# Side-chain swaps in a nanobody against a butterfly HIT domain protein

Target, a HIT domain-containing protein from Nymphalinae: MSEGRLGKKLSNIFVHKPAFIYEDDKCMVFEEEFNPQAPIHFLVVPKRMKLNLLAASGDDKILLGHLIQVARRIAEDKGLEKDGFHVMVDEDFKTSRLKCLHVFGRALQHMIWPVGPGSRL

Starting nanobody: DVQLVESGGGLVQPGGSLRLSCAASESISSLKYMAWYRQGPGEQRELVAVISKDGSAFYADSVKGRFTISRDNAKNMVYLLMSNLRPEDTAVYYCNRLVRDPWGQGTQVTVSS

Predicted starting complex, target first:
């Protein structure tokens, strides 16, 4: 389960105080502690800035899917499986390449959402 | 707006060493992360090393054991000590606030026999 191509389980590293809370061969995850924009705010940072979302290849789409899966797993580890979370795409303006995904937890407490099937996040 | 200026690149033989420097225009002492990236010929920019505010560091597998990132918050400097350099380390090296604008111009490192 935690051993797929997302790398190995790093739960002990998640509780230690190093530079990151998660790492695999494609990305790293860092907490945003300088200027957090939500009660839970972390960054999923690809090791290579290769994703151009306007011209994504099949491999690029697989990489993006992987980054979202990592975001979902870390969100679950932070207790957000029932609360939901936002993912914001942060791109380099000059190249349109993905810099990172911002993941925000519990930010929805400050928003009014329509109720019903379309309110899933 | 923090401006970043990289220096210390050059031409070296395989097995050689270089120390890259990154000067920041403003205090970096409050910044949780500083990083070095590199971009080889025809390649995409990739993460090389990250150093946190408290000195903890991460290294890409390709440079682990050969490169050392450090920071001097009092001087607003970040360093990358590169040893046992290989031809595949040839790239323009950039320091950055961990994927945040702006980027500096970078410094060229060329490892050639």
């Amino acid at each position: 389960m935690s051993e797929g191509r997302l790398g190995k389980k790093l739960s002990n590293i998640f509780v230690h105080k190093p530079a990151f809370i998660y790492e695999d061969d494609k990305c790293m995850v860092f907490e945003e502690e300088f200027n957090p924009q939500a009660p839970i705010h972390f960054l999923v940072v690809p090791k290579r800035m290769k994703l151009n979302l306007l011209a994504a290849s099949g491999d690029d789409k697989i990489l993006l899917g992987h980054l979202i899966q990592v975001a979902r797993r870390i969100a679950e580890d932070k207790g957000l499986e029932k609360d939901g979370f936002h993912v914001m795409v942060d791109e380099d303006f000059k190249t349109s390449r993905l810099k990172c995904l911002h993941v925000f937890g519990r930010a929805l407490q400050h928003m009014i959402w329509p109720v019903g099937p379309g309110s899933r996040l | 707006d923090v401006q970043l200026v990289e220096s210390g690149g050059g031409l070296v033989q395989p097995g050689g060493s270089l120390r890259l420097s990154c000067a920041a225009s403003e205090s970096i002492s409050s910044l949780k992360y500083m990083a070095w990236y590199r971009q080889g010929p025809g390649e995409q920019r990739e993460l090389v090393a990250v150093i946190s505010k408290d000195g903890s560091a991460f290294y890409a597998d390709s440079v682990k054991g050969r490169f050392t990132i450090s920071r001097d918050n009092a001087k607003n400097m970040v360093y990358l000590l590169m040893s046992n350099l290989r031809p595949e380390d040839t790239a323009v090296y950039y320091c950055n606030r961990l994927v945040r604008d702006p980027w500096g111009q970078g410094t060229q490192v060329t490892v050639s026999s």

The site combined the target's hydrophobic Phe20, Met28, Phe30, Phe34, Val45 and Met49 with charged residues such as Glu23, Glu32, Glu33 and Lys99. The nanobody met it with all three binding loops (CDR1, CDR2 and CDR3), while its framework lay along target Lys47 to Lys50. Numbering runs sequentially along each chain and follows no antibody scheme.

Each candidate was made from the baseline, the best design up to that point. All structures, gains, losses and ties here were computed, not measured.

## 1. F58W

Phe58 in CDR2 rested against target Phe20, Glu23 and Met28. Grafting F58W onto the starting design improved its predicted grip, making this the baseline.

Trp58 kept those neighbours, reached target Lys47 and hydrogen-bonded to target Glu23. Tryptophan offers a larger ring and an NH donor, and both plausibly helped on this partly polar patch.

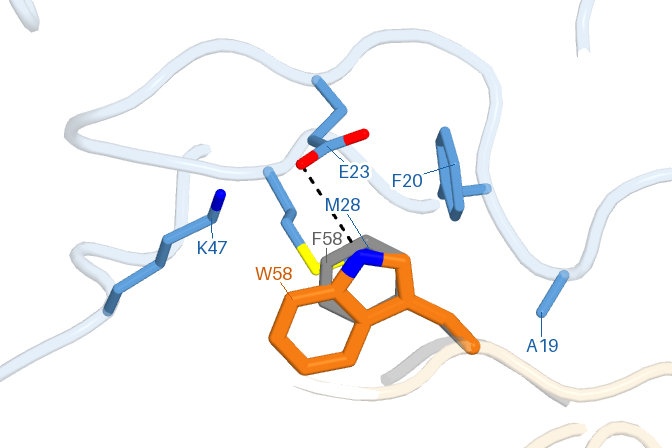
F58W beside target Phe20, Glu23, Met28 and Lys47, with the old side chain gray, the new one orange and target residues blue. Here and below, any dashes link polar atoms that lie close in one sampled model; some don't hold up in repeat predictions, and the text doesn't count them.

## 2. L98Y

Leu98 in CDR3 leaned on target Phe30. The model reported greatly impaired binding for L98Y.

Tyr98 instead touched target Leu43 and hydrogen-bonded to target Glu32, and the nanobody shifted. The ring was probably too bulky for leucine's place.

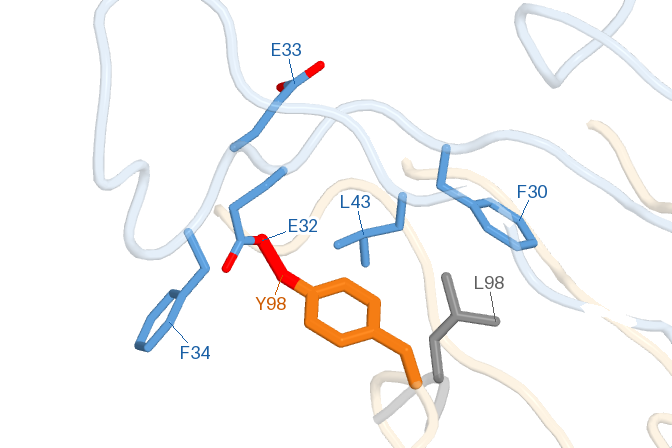
L98Y near target Phe30, Glu32 and Leu43.

## 3. L31V

Leu31 in CDR1 touched target Phe34. The L31V swap was roughly neutral for predicted affinity, and the baseline kept leucine.

The shorter valine made no lasting contact, suggesting that this touch contributed little.

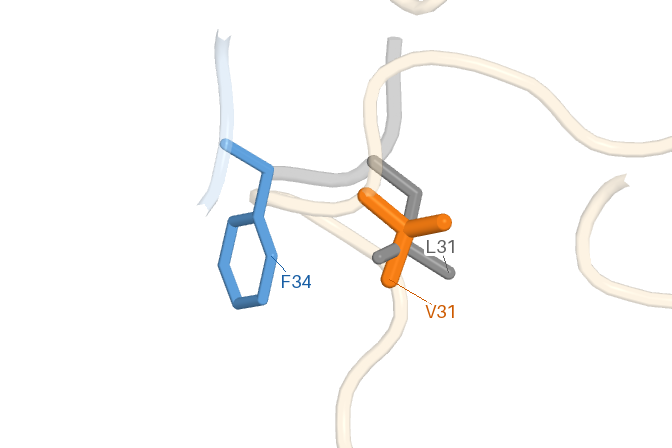
L31V beside target Phe34.

## 4. L98F and D101R

In CDR3, Leu98 met target Phe30, while Asp101 formed a salt bridge with target Lys99 near the like-charged target Asp92. Adding L98F and D101R greatly loosened the modelled grip.

No reliable bound arrangement emerged. Crowding by phenylalanine or repulsion between arginine and target Lys99 could have been responsible.

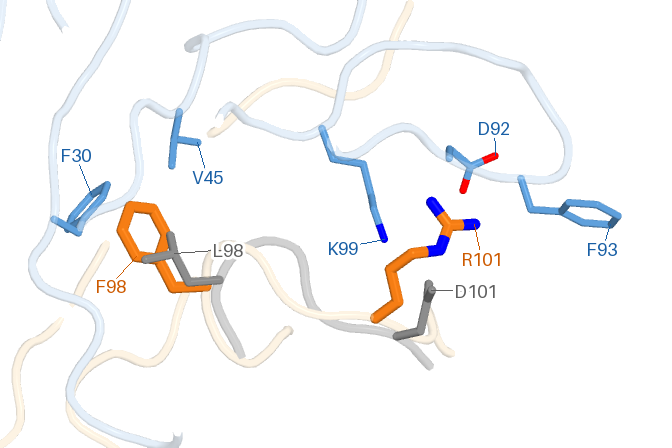
L98F and D101R laid onto the baseline's pose, near target Phe30, Asp92 and Lys99.

## 5. Y33Q and D54E

Tyr33 in CDR1 touched target Ala19 and Phe30, hydrogen-bonding to the alanine's backbone. Asp54 in CDR2 had no steady partner. For Y33Q with D54E, the model indicated improved binding, and both entered the baseline.

Gln33 bonded to the backbone of target Glu31, and Glu54 reached target Lys17. Binder Lys32 lost its salt bridge to target Glu33 but met target Phe34. Either glutamine's flexible amide or glutamate's longer reach may have supplied the gain.

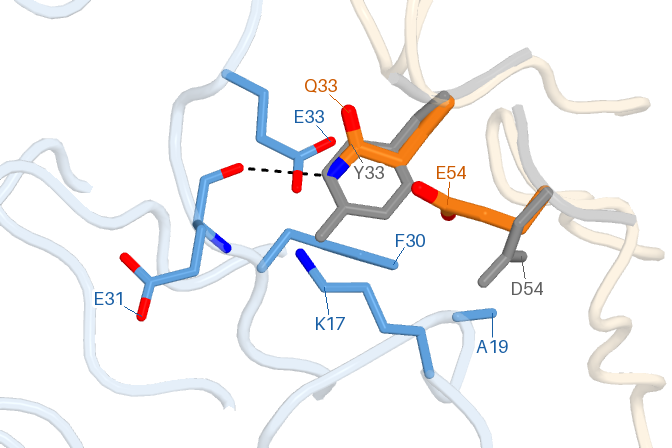
Y33Q and D54E among target Lys17, Ala19, Phe30 and Glu31.

## 6. A57T and D101I

Ala57 in CDR2 grazed target Ala19, and binder Asp101 still paired with target Lys99. Together, A57T and D101I sharply reduced predicted affinity.

Thr57 brushed target Pro18, while Ile101 only skimmed target Lys99. The lost salt bridge may have mattered, as may threonine's branched shape, but the pair left the cause open.

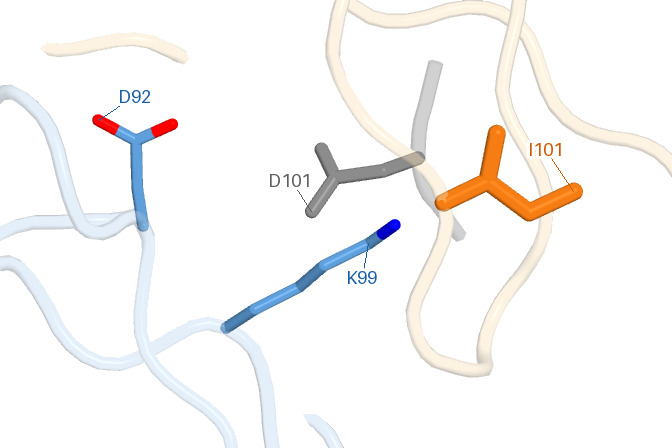
D101I beside target Asp92 and Lys99.

## 7. Q33Y and W58L

Binder Gln33 bonded to the backbone of target Glu31, and Trp58 covered target Phe20, Glu23, Met28 and Lys47. Putting Q33Y and W58L into the baseline left a much looser predicted grip.

Tyr33 recovered its bond to target Ala19, while Leu58 fell short of target Lys47. This fitted a preference for a broad ring at 58, though the reversion at 33 may have shared the blame.

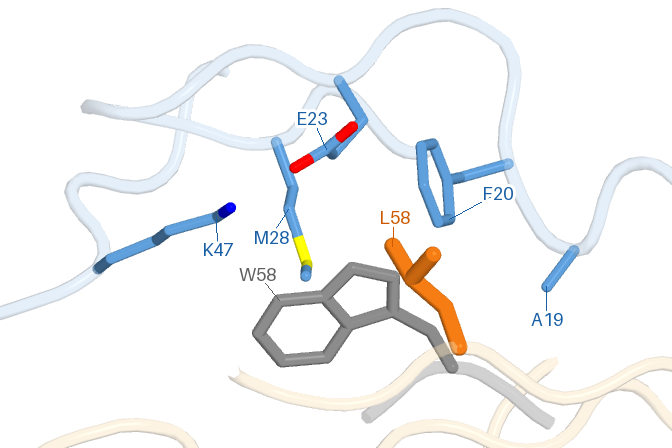
W58L against target Phe20, Glu23, Met28 and Lys47.

## 8. E54K and V99D

Binder Glu54 lay against target Lys17, and Val99 in CDR3 nestled among target Val45, Lys99 and Cys100. Modelled binding was severely impaired with E54K and V99D.

The nanobody could not be placed with confidence. Both swaps were suspects: one would put a positive charge beside a lysine, the other a carboxylate into a largely nonpolar niche.

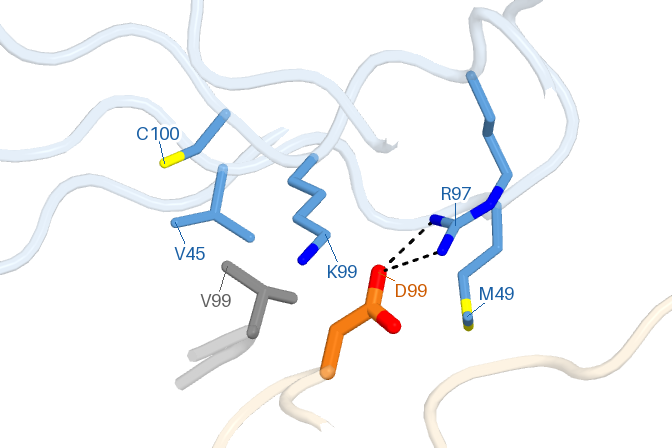
V99D near target Val45, Lys99 and Cys100.

## 9. L98G

L98G removed the binder side chain that rested on target Phe30. The swap cut predicted affinity steeply.

Gly98 had no stable contact, and binder Gln33 lost its bond to target Glu31. Glycine probably left a gap and may also have made CDR3 floppier.

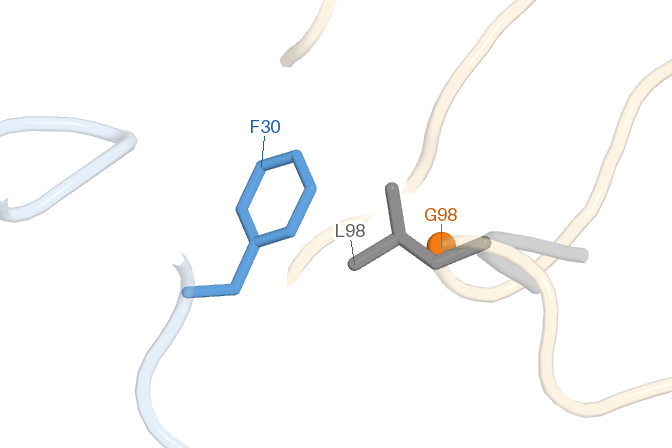
L98G beside target Phe30.

## 10. S56I and W58N

Ser56 in CDR2 touched target Pro18 and hydrogen-bonded to the target's His16 and Lys17 backbone. Binder Trp58 covered the patch around target Phe20. Introducing S56I and W58N greatly weakened the expected grip.

The model found no trustworthy placement. Isoleucine lacks serine's hydroxyl and asparagine lacks tryptophan's broad face, so two CDR2 footholds may have gone at once.

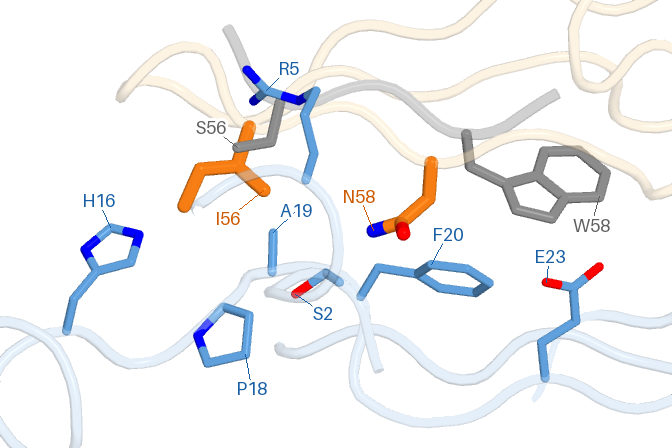
S56I and W58N near target His16, Pro18, Phe20 and Glu23.

## 11. S52T and A57G

In CDR2, Ser52 sat against target Ala19, which Ala57 also brushed. The model returned much poorer binding for S52T with A57G.

Thr52 kept its contact and Gly57 had none. Binder Gln33 lost its bond to target Glu31, and Ser56 came away from target Pro18. Added branching or backbone freedom may have unsettled the loop and its neighbours.

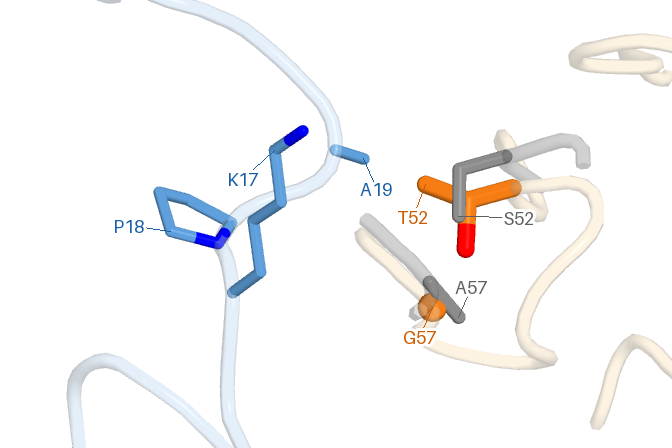
S52T and A57G along target Lys17, Pro18 and Ala19.

## 12. L98A

L98A trimmed binder Leu98, the partner of target Phe30, to a methyl group. The swap lowered predicted affinity by a wide margin.

Ala98 only grazed target Leu43, and binder Gln33 again lost its backbone partner. Since alanine is less flexible than glycine, missing hydrophobic bulk looked like the shared problem.

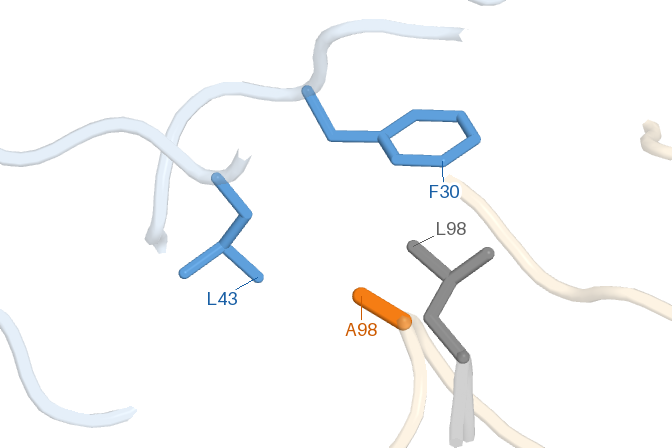
L98A near target Phe30 and Leu43.

## 13. L98V and V99I

Binder Leu98 touched target Phe30, and Val99 touched target Val45, Lys99 and Cys100. Grafting on L98V and V99I loosened the predicted grip, though less drastically than the earlier changes at these positions.

Both residues kept their partners, and Ile99 added target Met49. However, binder Trp103 lost Met49, Leu47 lost its packing against target Lys47, and Trp58 lost target Glu23. Small shape changes apparently disturbed the fit elsewhere.

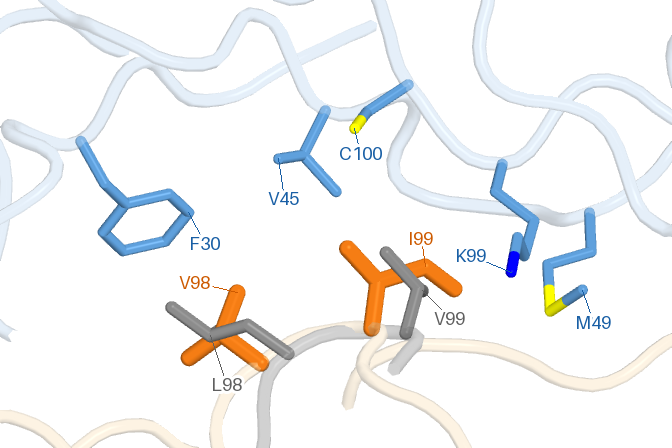
L98V and V99I among target Phe30, Val45, Met49, Lys99 and Cys100.

## 14. E54S and V99L

Binder Glu54 contacted target Lys17, while Val99 occupied the niche by target Val45. Computed binding fell heavily with E54S and V99L.

There was no dependable structure to interpret. Leucine may have fitted the niche poorly, or serine may have been too short to replace glutamate.

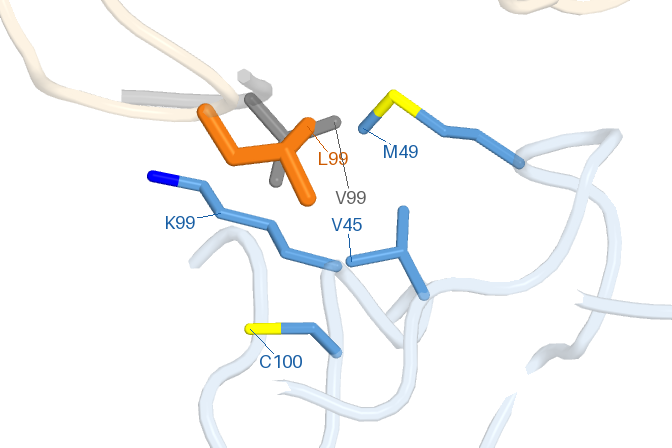
V99L near target Val45, Met49, Lys99 and Cys100.

## 15. S30W

Ser30 in CDR1 made only glancing contact with target Phe34. The S30W swap reduced predicted affinity.

Trp30 did settle against that ring, but binder Lys32 left it and regained its salt bridge with target Glu33. Binder Gln33 switched its backbone bond from target Glu31 to Ala19. The rearrangement seemingly cost more than the aromatic contact earned.

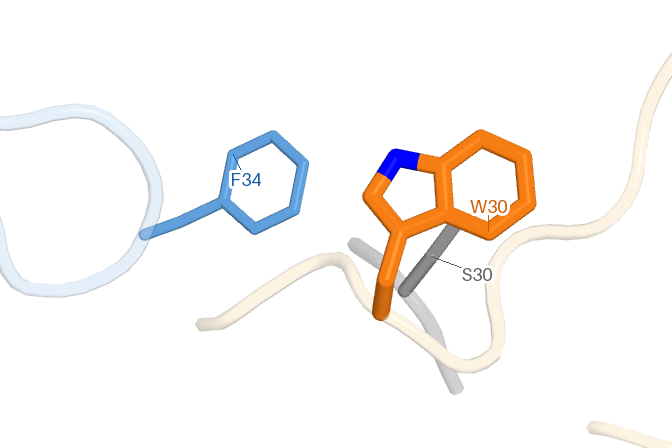
S30W beside target Phe34.

## 16. L98F and D101N

Binder Leu98 lay on target Phe30, and Asp101 sat near target Asp92 while bridging to target Lys99. Adding L98F and D101N made the modelled grip far weaker.

The binding position was again uncertain. An oversized ring at 98 would match the tyrosine result, although phenylalanine was never tested alone.

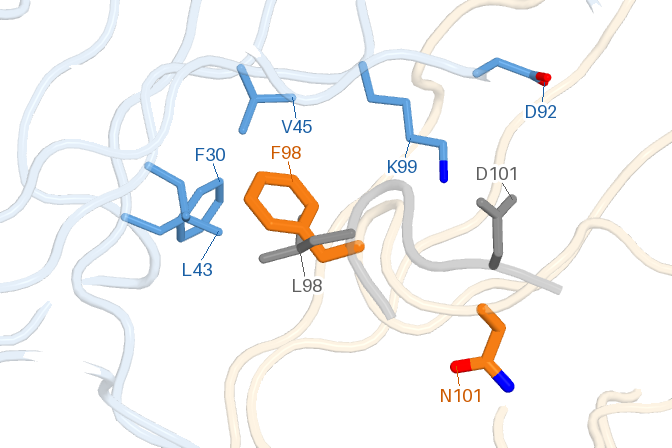
L98F and D101N near target Phe30, Leu43, Asp92 and Lys99.

## 17. R97V and D101I

Arg97 in CDR3 rested against target Phe34, and binder Asp101 held its salt bridge with target Lys99. The model showed improved binding for R97V with D101I, and this candidate became the baseline.

Val97 kept the Phe34 contact, while Ile101 had no regular partner. Target Glu33 gained a contact with binder Gln33 and a salt bridge with binder Lys53. A compact hydrophobic residue may have suited the aromatic ring better, and the bridge to target Lys99 appeared dispensable in this setting.

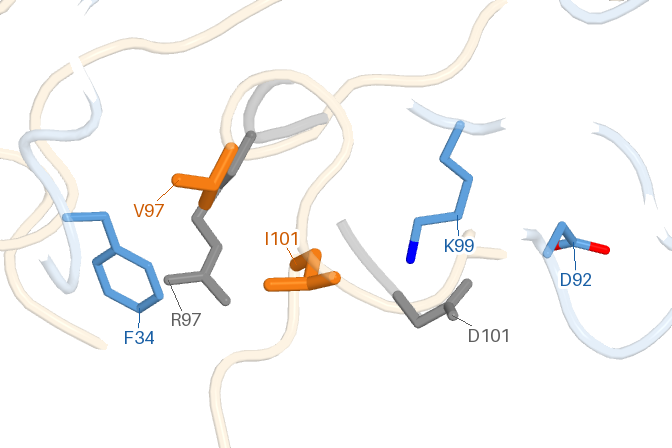
R97V and D101I with target Phe34, Asp92 and Lys99.

## 18. V97R

Binder Val97 touched target Phe34, and V97R restored arginine while keeping Ile101. The swap strongly reduced predicted affinity.

Arg97 still met Phe34 and formed a salt bridge with target Glu32, while binder Arg100 gained one with target Asp90. Meanwhile, binder Gln33 lost target Glu33 and Val99 lost target Cys100. The extra bridges perhaps failed to repay the lost packing and the cost of pulling charges out of water. This reversal isolated Val97 as important, at least alongside Ile101.

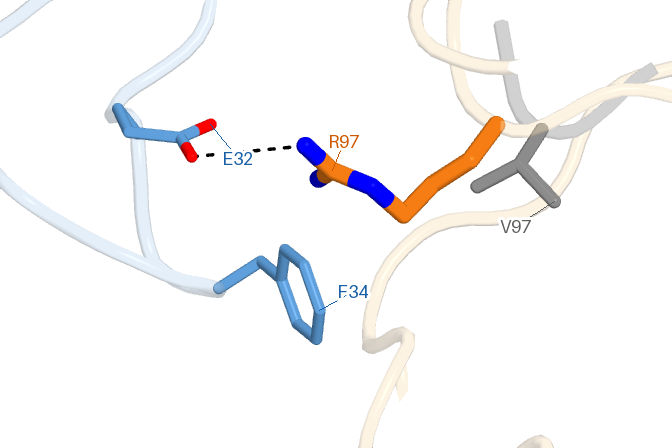
V97R beside target Glu32 and Phe34.

## The best design

Candidate 17 came out on top, carrying Y33Q, D54E, F58W, R97V and D101I. Its predicted binding was far better than the starting design's, and its interface was modelled with confidence.

Final nanobody: DVQLVESGGGLVQPGGSLRLSCAASESISSLKQMAWYRQGPGEQRELVAVISKEGSAWYADSVKGRFTISRDNAKNMVYLLMSNLRPEDTAVYYCNVLVRIPWGQGTQVTVSS

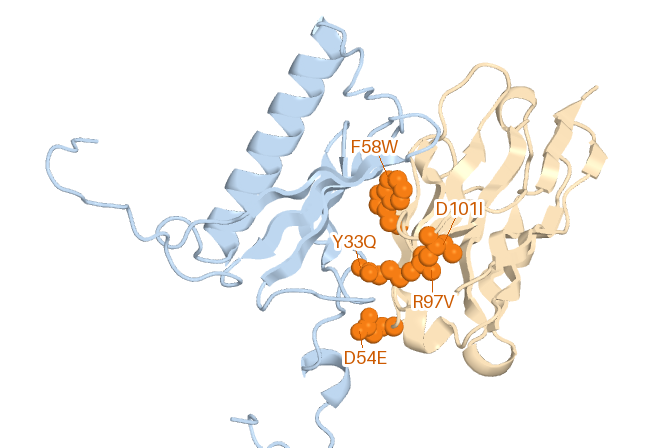
The whole final complex, with the target pale blue, the binder pale orange and the side chains changed from the start as orange spheres.

## What this target wants from a binder

The predictions most clearly favored three binder residues, each supported by a single swap. Position 58 did best with tryptophan, broad enough to span target Phe20, Met28 and Lys47 and able to donate a hydrogen bond to target Glu23. Position 98 called for leucine against target Phe30, with both smaller and larger replacements faring worse. Position 97 favored compact valine over arginine beside target Phe34 when Ile101 was present.

With less certainty, because they changed only in pairs, the predictions favored Val99 in its nonpolar niche, Gln33 and Ser56 as partners for the target's backbone, Glu54 near target Lys17, and the small Ser52 and Ala57. Ile101 appeared in both a gain and a loss, so its own value stayed unclear. The framework contacts along target Lys47 to Lys50 persisted in the final design, but those binder residues were never swapped.

The predictions argued against rings or very small side chains at 98, shrinking Trp58, and tryptophan at 30. They also favored preserving the overall fit over adding contacts, since a new hydrogen bond, aromatic contact or salt bridge could accompany weaker predicted binding when existing packing was lost.